Side-chain replacements in a minibinder against an AsnC family regulator

The target is an AsnC family transcriptional regulator from Nitrososphaera, possibly a single domain of the full protein. Its site consists mainly of β-strands and neighbouring loops. The binder is a 90-residue minibinder made of helices and a short strand.

Target sequence: MIIVRKVIVLVNTSLGTDGHVAEELRKIEGVKEVYKVRGVYDILVKIEAPDPDKVKEIISSKLRKIDDIRSTITMVVTNDGISALA

Starting binder sequence: QSFIDLLKDLFGIEVDVDEDSSEADLFIAAFFLYVKASAEENGLSDEELVEQFIEANEEAAELLEESEDALSDFVEEQEDAFLAEYEKNQ

The two are predicted to dock like this:
Amino acid sequence: MIIVRKVIVLVNTSLGTDGHVAEELRKIEGVKEVYKVRGVYDILVKIEAPDPDKVKEIISSKLRKIDDIRSTITMVVTNDGISALA
Amino acid sequence: QSFIDLLKDLFGIEVDVDEDSSEADLFIAAFFLYVKASAEENGLSDEELVEQFIEANEEAAELLEESEDALSDFVEEQEDAFLAEYEKNQ
């Protein structure tokens, strides 16, 4: 059985860098969708990974290493498919 | 127990907000958590949830252009409404 953890990350970037940051984000394994958005955050990222430890690795080791990221907020999308194990 | 912690416990929502986050960032985080919880209660798809976050991101910016007090008042109203509904359904 393949279990996929889905996570949405909102990313705030240094002024004028959202295009570059979006391109860097798209290169990361597990990053499935990258949207340049308008609002308080500049980029919305959808990440899919097989388990929570992989999600944490993608965020801490890859996403957070991008220099022009100022802040992030990570929203875990809980899939009812995980609870279907009962 | 903060509103953020309640959402983490009940809905499995994780918020990565650190010490460098501004007060406005914390209110925005609470607003997005409320949007996420509401979307799941209504059974929205992942695509619909993304659209809700995009809309919320724009709405929060419009409130901030008006004033930081406008955003914080709105977020507090959403938190109060959510907690009231949650306690009613216990």

All structures and binding effects are computed, and none is measured. Each round makes replacements in the baseline, the best binder so far, and only an improvement is carried forward.

Round 1 introduces Asp46Ser/Glu58Lys in the binder's third helix. Asp46 forms a salt bridge with target Lys6, and Glu58 lies against target Arg38. The predicted hold on the target is far looser. No reliable binding arrangement emerges. Both replacements remove an acid beside a basic target residue, so poorer charge matching is a likely cause, though their shares are unknown.

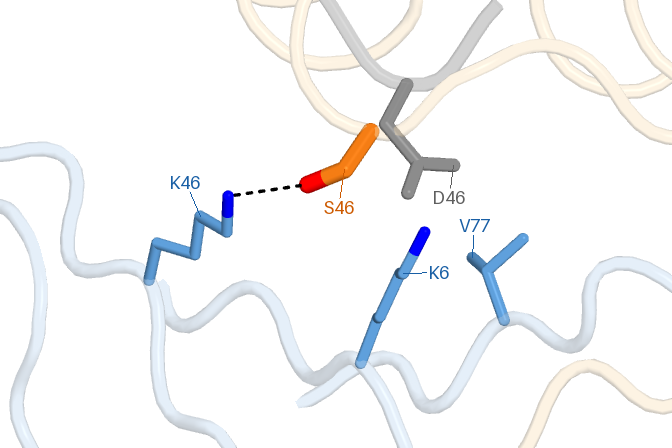
Asp46Ser near target Lys6, Lys46 and Val77, with the old side chain gray, the new one orange and target residues blue. Here and below, any dashes link polar atoms that lie close in one sampled model; the text follows the consensus of the predictions, so the two can differ.

Round 2 tests Phe32Trp/Leu49Asn. Phe32, in the second helix, contacts target Leu10, Tyr41 and Met75, while Leu49, in the third, contacts target Ile8 and Val77. With this pair, the binder is expected to underperform the baseline. Its placement is uncertain. The larger ring may crowd its neighbours, or the polar amide may suit a hydrophobic surface poorly.

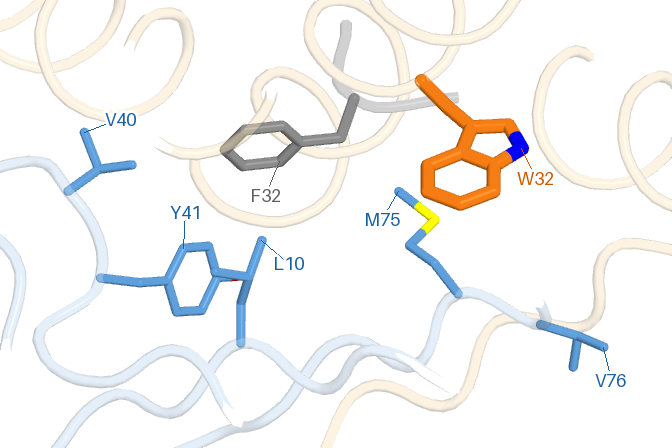
Phe32Trp, overlaid on the earlier design's pose, with target Leu10, Val40, Tyr41, Met75 and Val76.

Round 3 applies Phe53Trp/Ala60Met to the third helix, where Phe53 rests on target Ile8 and Met75, and Ala60 on target Val40. So edited, the binder is predicted to bind much less strongly. The model gives no dependable complex. Both side chains grow, and either could push the helix off the target.

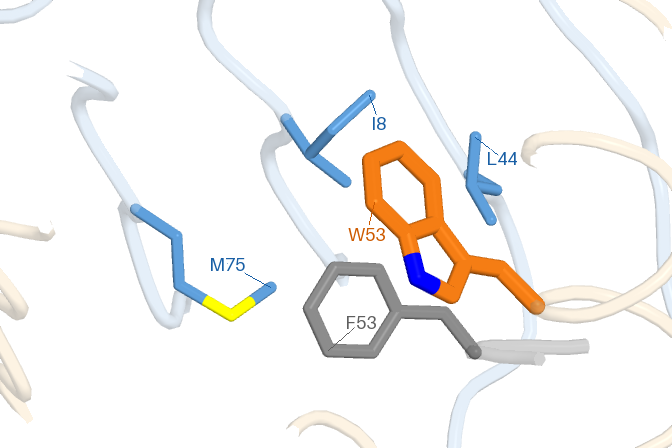
Phe53Trp with target Ile8, Leu44 and Met75.

Round 4 combines Glu14Ile/Leu49Ala. Glu14, on the binder's strand, leans on target Val76, and Leu49 covers target Ile8 and Val77. This variant is computed to bind far less tightly than the baseline. Its contacts cannot be assigned. Alanine probably leaves hydrophobic surface uncovered, but losing the glutamate may also matter.

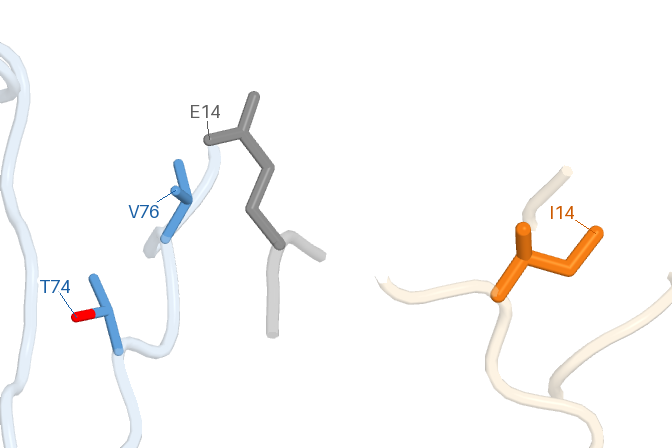
Glu14Ile, overlaid on the earlier design's pose, with target Thr74 and Val76.

Round 5 introduces Val15Thr/Ile28Leu. Val15, on the strand, grazes target Ile73 and Thr74, and Ile28, in the second helix, contacts target Val40. The modelled interaction is roughly preserved, and the baseline stands. Thr15 still brushes target Thr74 and Leu28 still meets target Val40, as might be expected of replacements that conserve size.

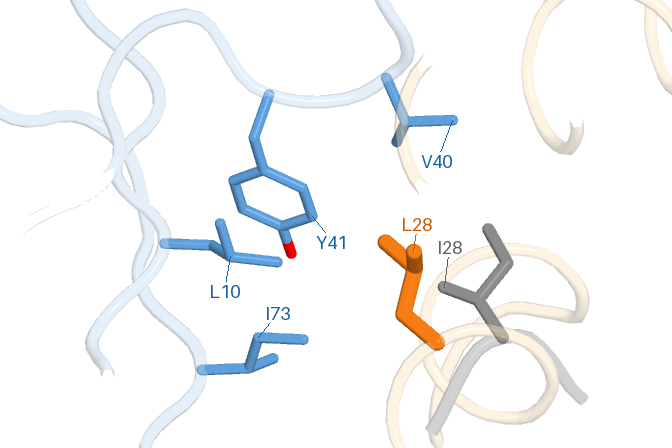
Ile28Leu with target Leu10, Val40, Tyr41 and Ile73, the old binder overlaid on the new pose.

Round 6 tests Asp25Glu, at a second-helix position with no consistent target contact. The predicted hold is neither tighter nor looser, so Asp25 stays. Glu25 also makes no lasting contact, which probably explains why the extra methylene matters little here.

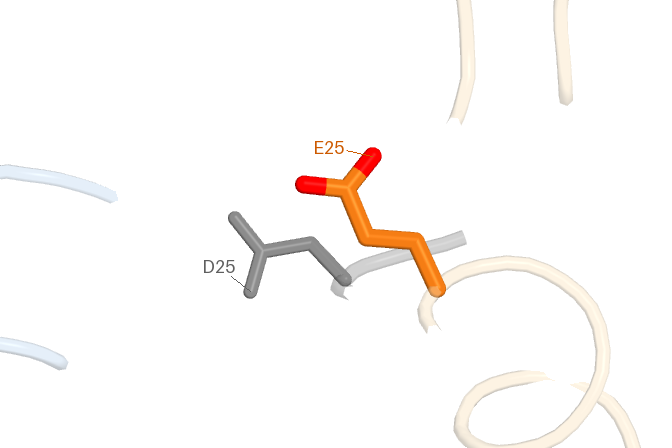
Asp25Glu, with no target residue near enough to draw.

Round 7 applies Asp69Glu in the fourth helix, where Asp69 has no stable contact with the target. With this replacement, the binder is expected to fall short of the baseline. The complex is not reliably modelled, and the contacts offer no explanation.

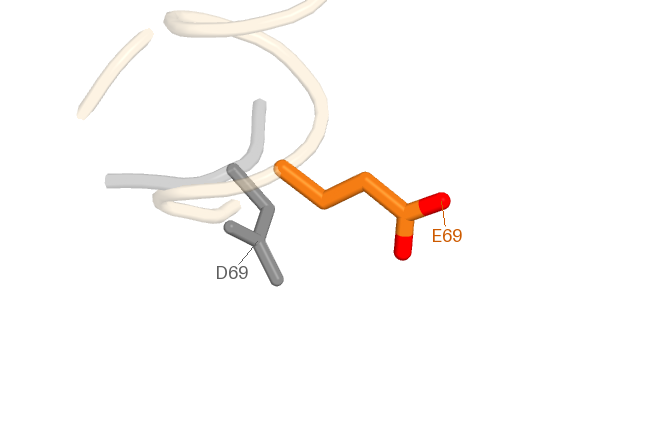
Asp69Glu, with no target residue within drawing range.

Round 8 combines Phe11Met/Leu49Lys. Phe11, in the first helix, lightly touches target Thr78, and Leu49 sits on target Ile8 and Val77. The edited binder is predicted to bind much less strongly. No trustworthy placement results. A charge on this hydrophobic patch is plausibly costly. Asparagine, alanine and lysine at position 49 all accompany losses, although each comes with a second replacement.

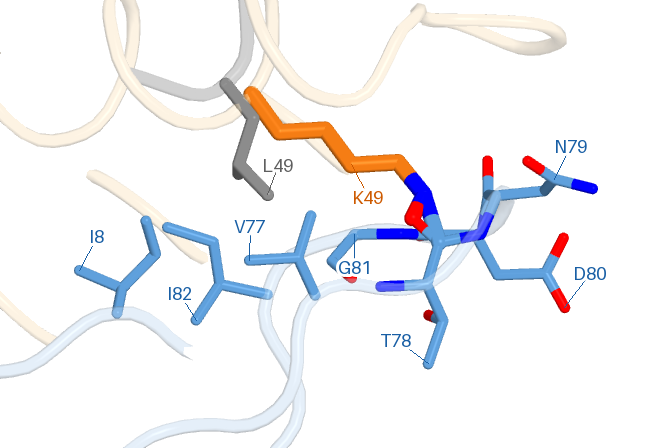
Leu49Lys with target Ile8, Val77, Thr78, Asn79, Asp80, Gly81 and Ile82.

Round 9 tests Phe53His, changing the ring that rests on target Ile8 and Met75. Taken alone, this replacement is computed to make binding far less tight. The binder has no well-defined position on the target. Histidine is smaller and more polar, and together with the tryptophan variant it suggests that both the size and the hydrophobicity of phenylalanine suit this spot.

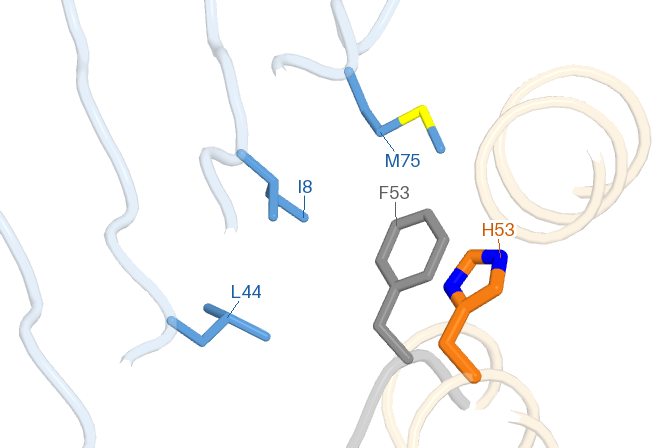
Phe53His, overlaid on the earlier design's pose, with target Ile8, Leu44 and Met75.

Round 10 introduces Val50Asn/Leu64Arg in the third helix. Val50 contacts target Tyr35 and Leu44, and Leu64 skims target Val40. The modelled interaction is greatly weakened. The new contacts are unresolved. Both replacements put polar groups beside largely hydrophobic target residues, and either may be responsible.

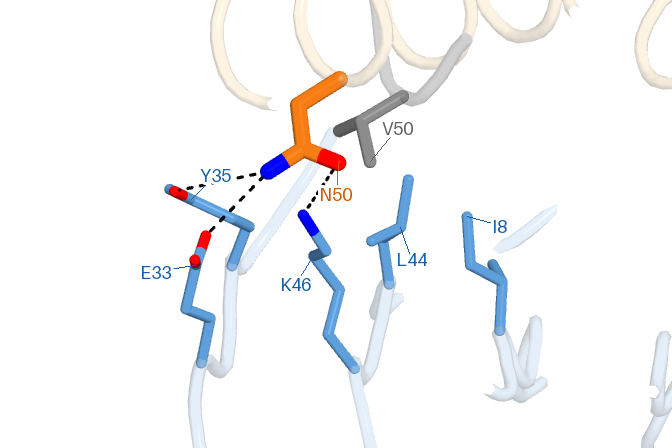
Val50Asn with target Ile8, Glu33, Tyr35, Leu44 and Lys46.

Round 11 applies Asp16Thr/Lys36Val. Asp16, on the strand, only brushes target Arg64, Thr72, Ile73 and Thr74, while Lys36, in the second helix, lies against target Val77. The predicted hold is tighter, and this variant becomes the baseline. Binder Thr16, Glu14 and Gly12 gain backbone hydrogen bonds to target Thr74, Val76 and Thr78, respectively. Val36 only grazes target Met75 and Val77, and binder Ile13 now packs against the latter. Threonine favors strand geometry and the shorter valine may make room, so either could promote this strand pairing.

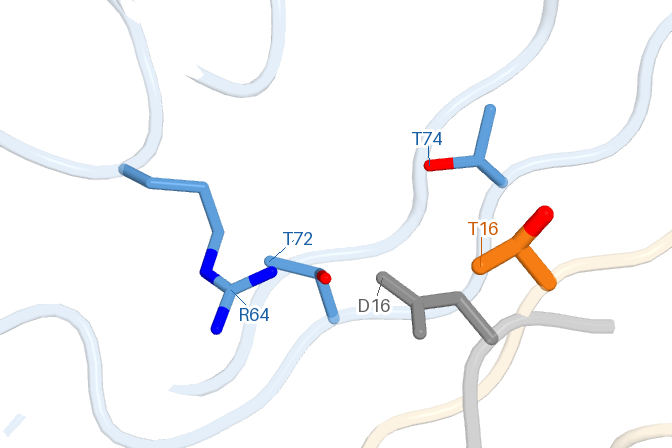
Asp16Thr with target Arg64, Thr72 and Thr74.

Round 12 combines Glu14Leu/Asp25Glu. Glu14 bonds through its backbone to target Val76, and Asp25 now lightly touches target Tyr41 and Ile73. With this pair, the binder is expected to underperform the baseline by a wide margin. Leu14 keeps the bond and adds packing, Glu25 hydrogen-bonds to target Asn12, and binder Phe11 and Tyr86 reach target Leu85. However, binder Gly12, Ile13 and Asp18 lose their links to target Thr78, Val77 and Thr72. Loosening at both ends of the strand probably outweighs the gains.

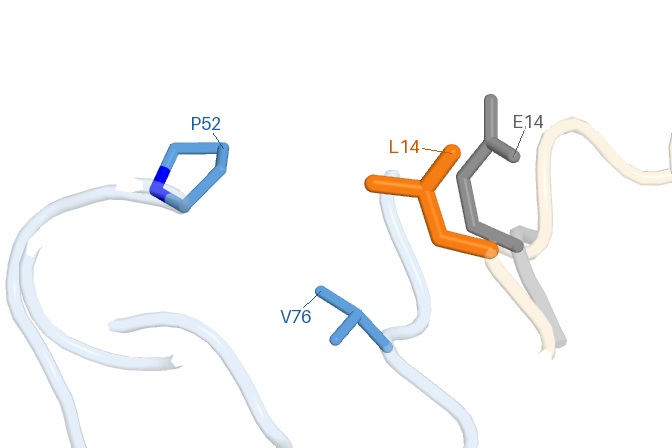
Glu14Leu with target Pro52 and Val76.

Round 13 tests Asp9Asn in the first helix, where the backbone of Asp9 hydrogen-bonds to target Ile82. So edited, the binder is predicted to bind about as strongly, and the baseline is unchanged. Asn9 retains the bond, which presumably does not need the side-chain charge.

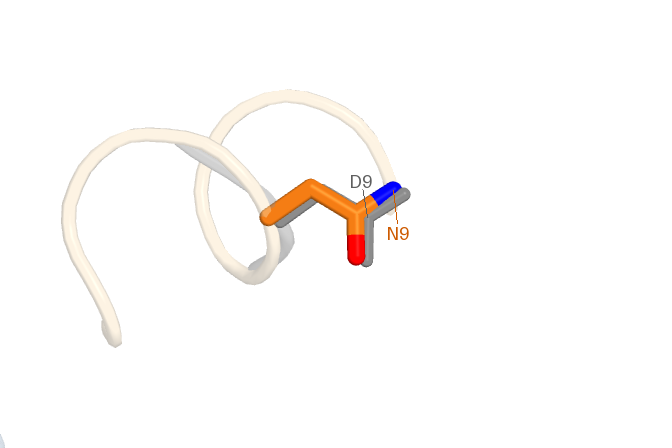
Asp9Asn, with no target residue close enough to show.

Round 14 introduces Leu33Gly in the second helix, where Leu33 makes only marginal contact with target Met75. This variant is computed to bind far more tightly and becomes the baseline. Gly33 is equally marginal, but neighbouring binder Phe32 gains packing against target Val40 and Ile73. Although glycine usually destabilizes helices, removing the leucine may let this helix settle closer to the target.

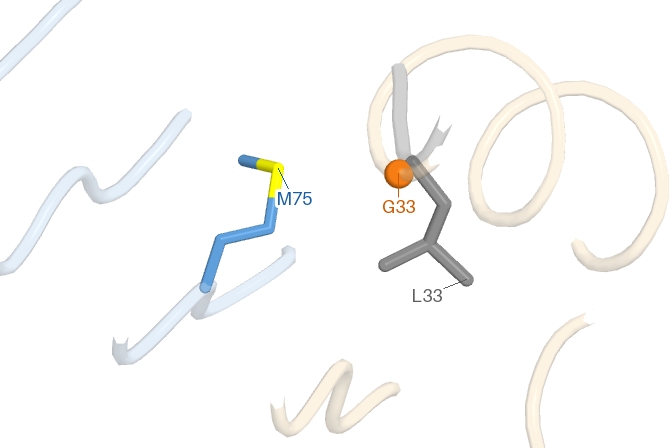
Leu33Gly with target Met75.

Round 15 applies Glu40Ile in the second helix. Glu40 forms salt bridges with target Arg5 and Lys6 and contacts target Val77. The modelled interaction is greatly weakened. Ile40 merely brushes target Val77 and Ile82, binder Asp9 and Leu10 lose their backbone bonds to the target's Ile82–Ser83 loop, and binder Asp46 comes near the like-charged target Glu48. The salt bridges probably help anchor this end of the interface.

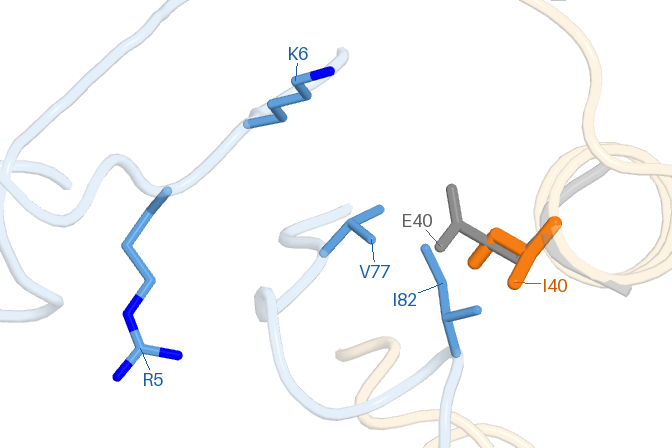
Glu40Ile with target Arg5, Lys6, Val77 and Ile82.

Round 16 tests Glu40Arg, reversing the charge that pairs with target Arg5 and Lys6. The predicted hold is far looser. Arg40 only skims target Val77 through Asp80, and although binder Val36 gains packing on target Val77, the same loop bonds disappear. Since neutral and positive replacements both lose, the negative charge appears to be what matters.

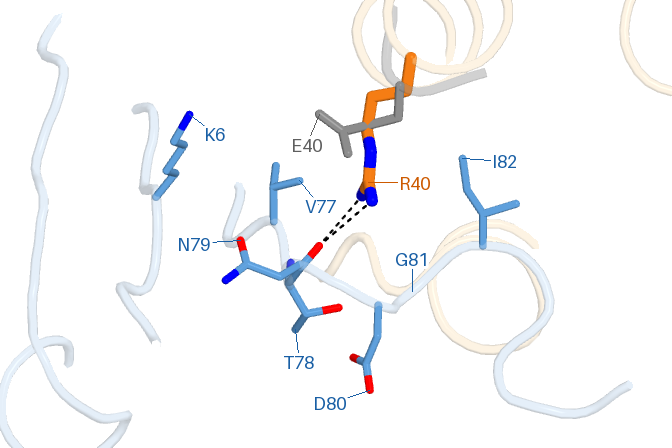
Glu40Arg with target Lys6, Val77, Thr78, Asn79, Asp80, Gly81 and Ile82.

Round 17 combines Leu10Ala/Ile28Leu. Binder Leu10, in the first helix, makes backbone bonds to target Ile82 and Ser83, and Ile28 contacts target Val40. With this pair, the binder is expected to trail the baseline. Ala10 only grazes target Gly81 and Ile82, Leu28 shifts to target Tyr41, and binder Phe32 loses target Ile73. Either the released loop or the altered packing could account for this.

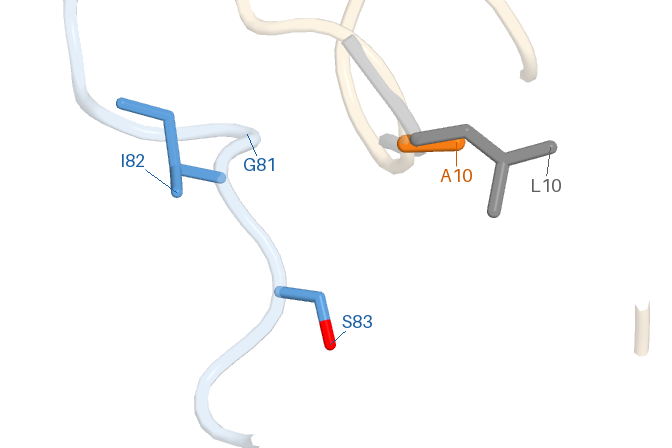
Leu10Ala with target Gly81, Ile82 and Ser83.

Round 18 tests Asp25Glu on the current baseline, in which Asp25 has no persistent target contact. The edited binder is predicted to bind much less strongly. Glu25 brushes target Asn12, Tyr41, Ser71 and Ile73, and binder Asp9 and Leu10 lose their backbone bonds to the target loop. This replacement is neutral in the starting design, so the baseline may now leave less room for it, although the contacts do not establish that.

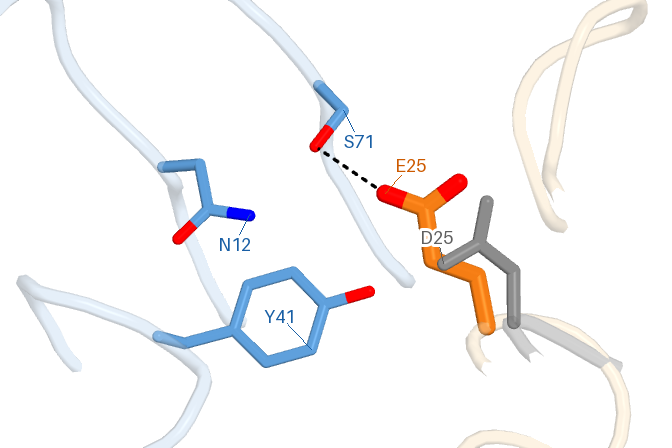
Asp25Glu with target Asn12, Tyr41 and Ser71.

The best design overall is that of round 14, carrying Asp16Thr/Leu33Gly/Lys36Val. It is predicted to bind far better than the starting design, with a confidently modelled interface.

Final binder sequence: QSFIDLLKDLFGIEVTVDEDSSEADLFIAAFFGYVVASAEENGLSDEELVEQFIEANEEAAELLEESEDALSDFVEEQEDAFLAEYEKNQ

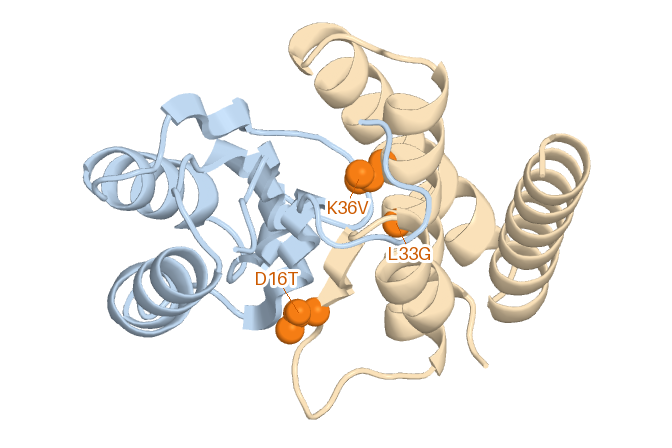
The final complex, with the target pale blue, the binder pale orange and side chains that differ from the start as orange spheres.

Against this target, the predictions favor a binder whose residues 12 to 16 pair with the target strand from Thr74 to Thr78, with threonine at 16 and valine at 36, which are tested only together. They favor a hydrophobic centre, with binder Phe32 and Phe53 over target Leu10 and Met75, nonpolar Leu49 and Val50 alongside, and glycine at 33 apparently making space. An acid at binder position 40 suits target Arg5 and Lys6, and, on less direct evidence, one at 46 suits target Lys6 and Lys46. The model also shows binder Asp9 and Leu10 holding the target's Ile82–Ser83 loop, binder Asp18 pairing with target Arg64, and binder Asn57 bonding to the backbone of target Arg38, Val40 and Tyr41, though positions 18 and 57 are untested.

The predictions disfavor histidine at binder position 53, loss of the acid at 40 and, in the improved design, a longer side chain at 25. Paired replacements also argue, less decisively, against tryptophan at 32 or 53, polar residues at 49 or 50, and aliphatic residues at 14.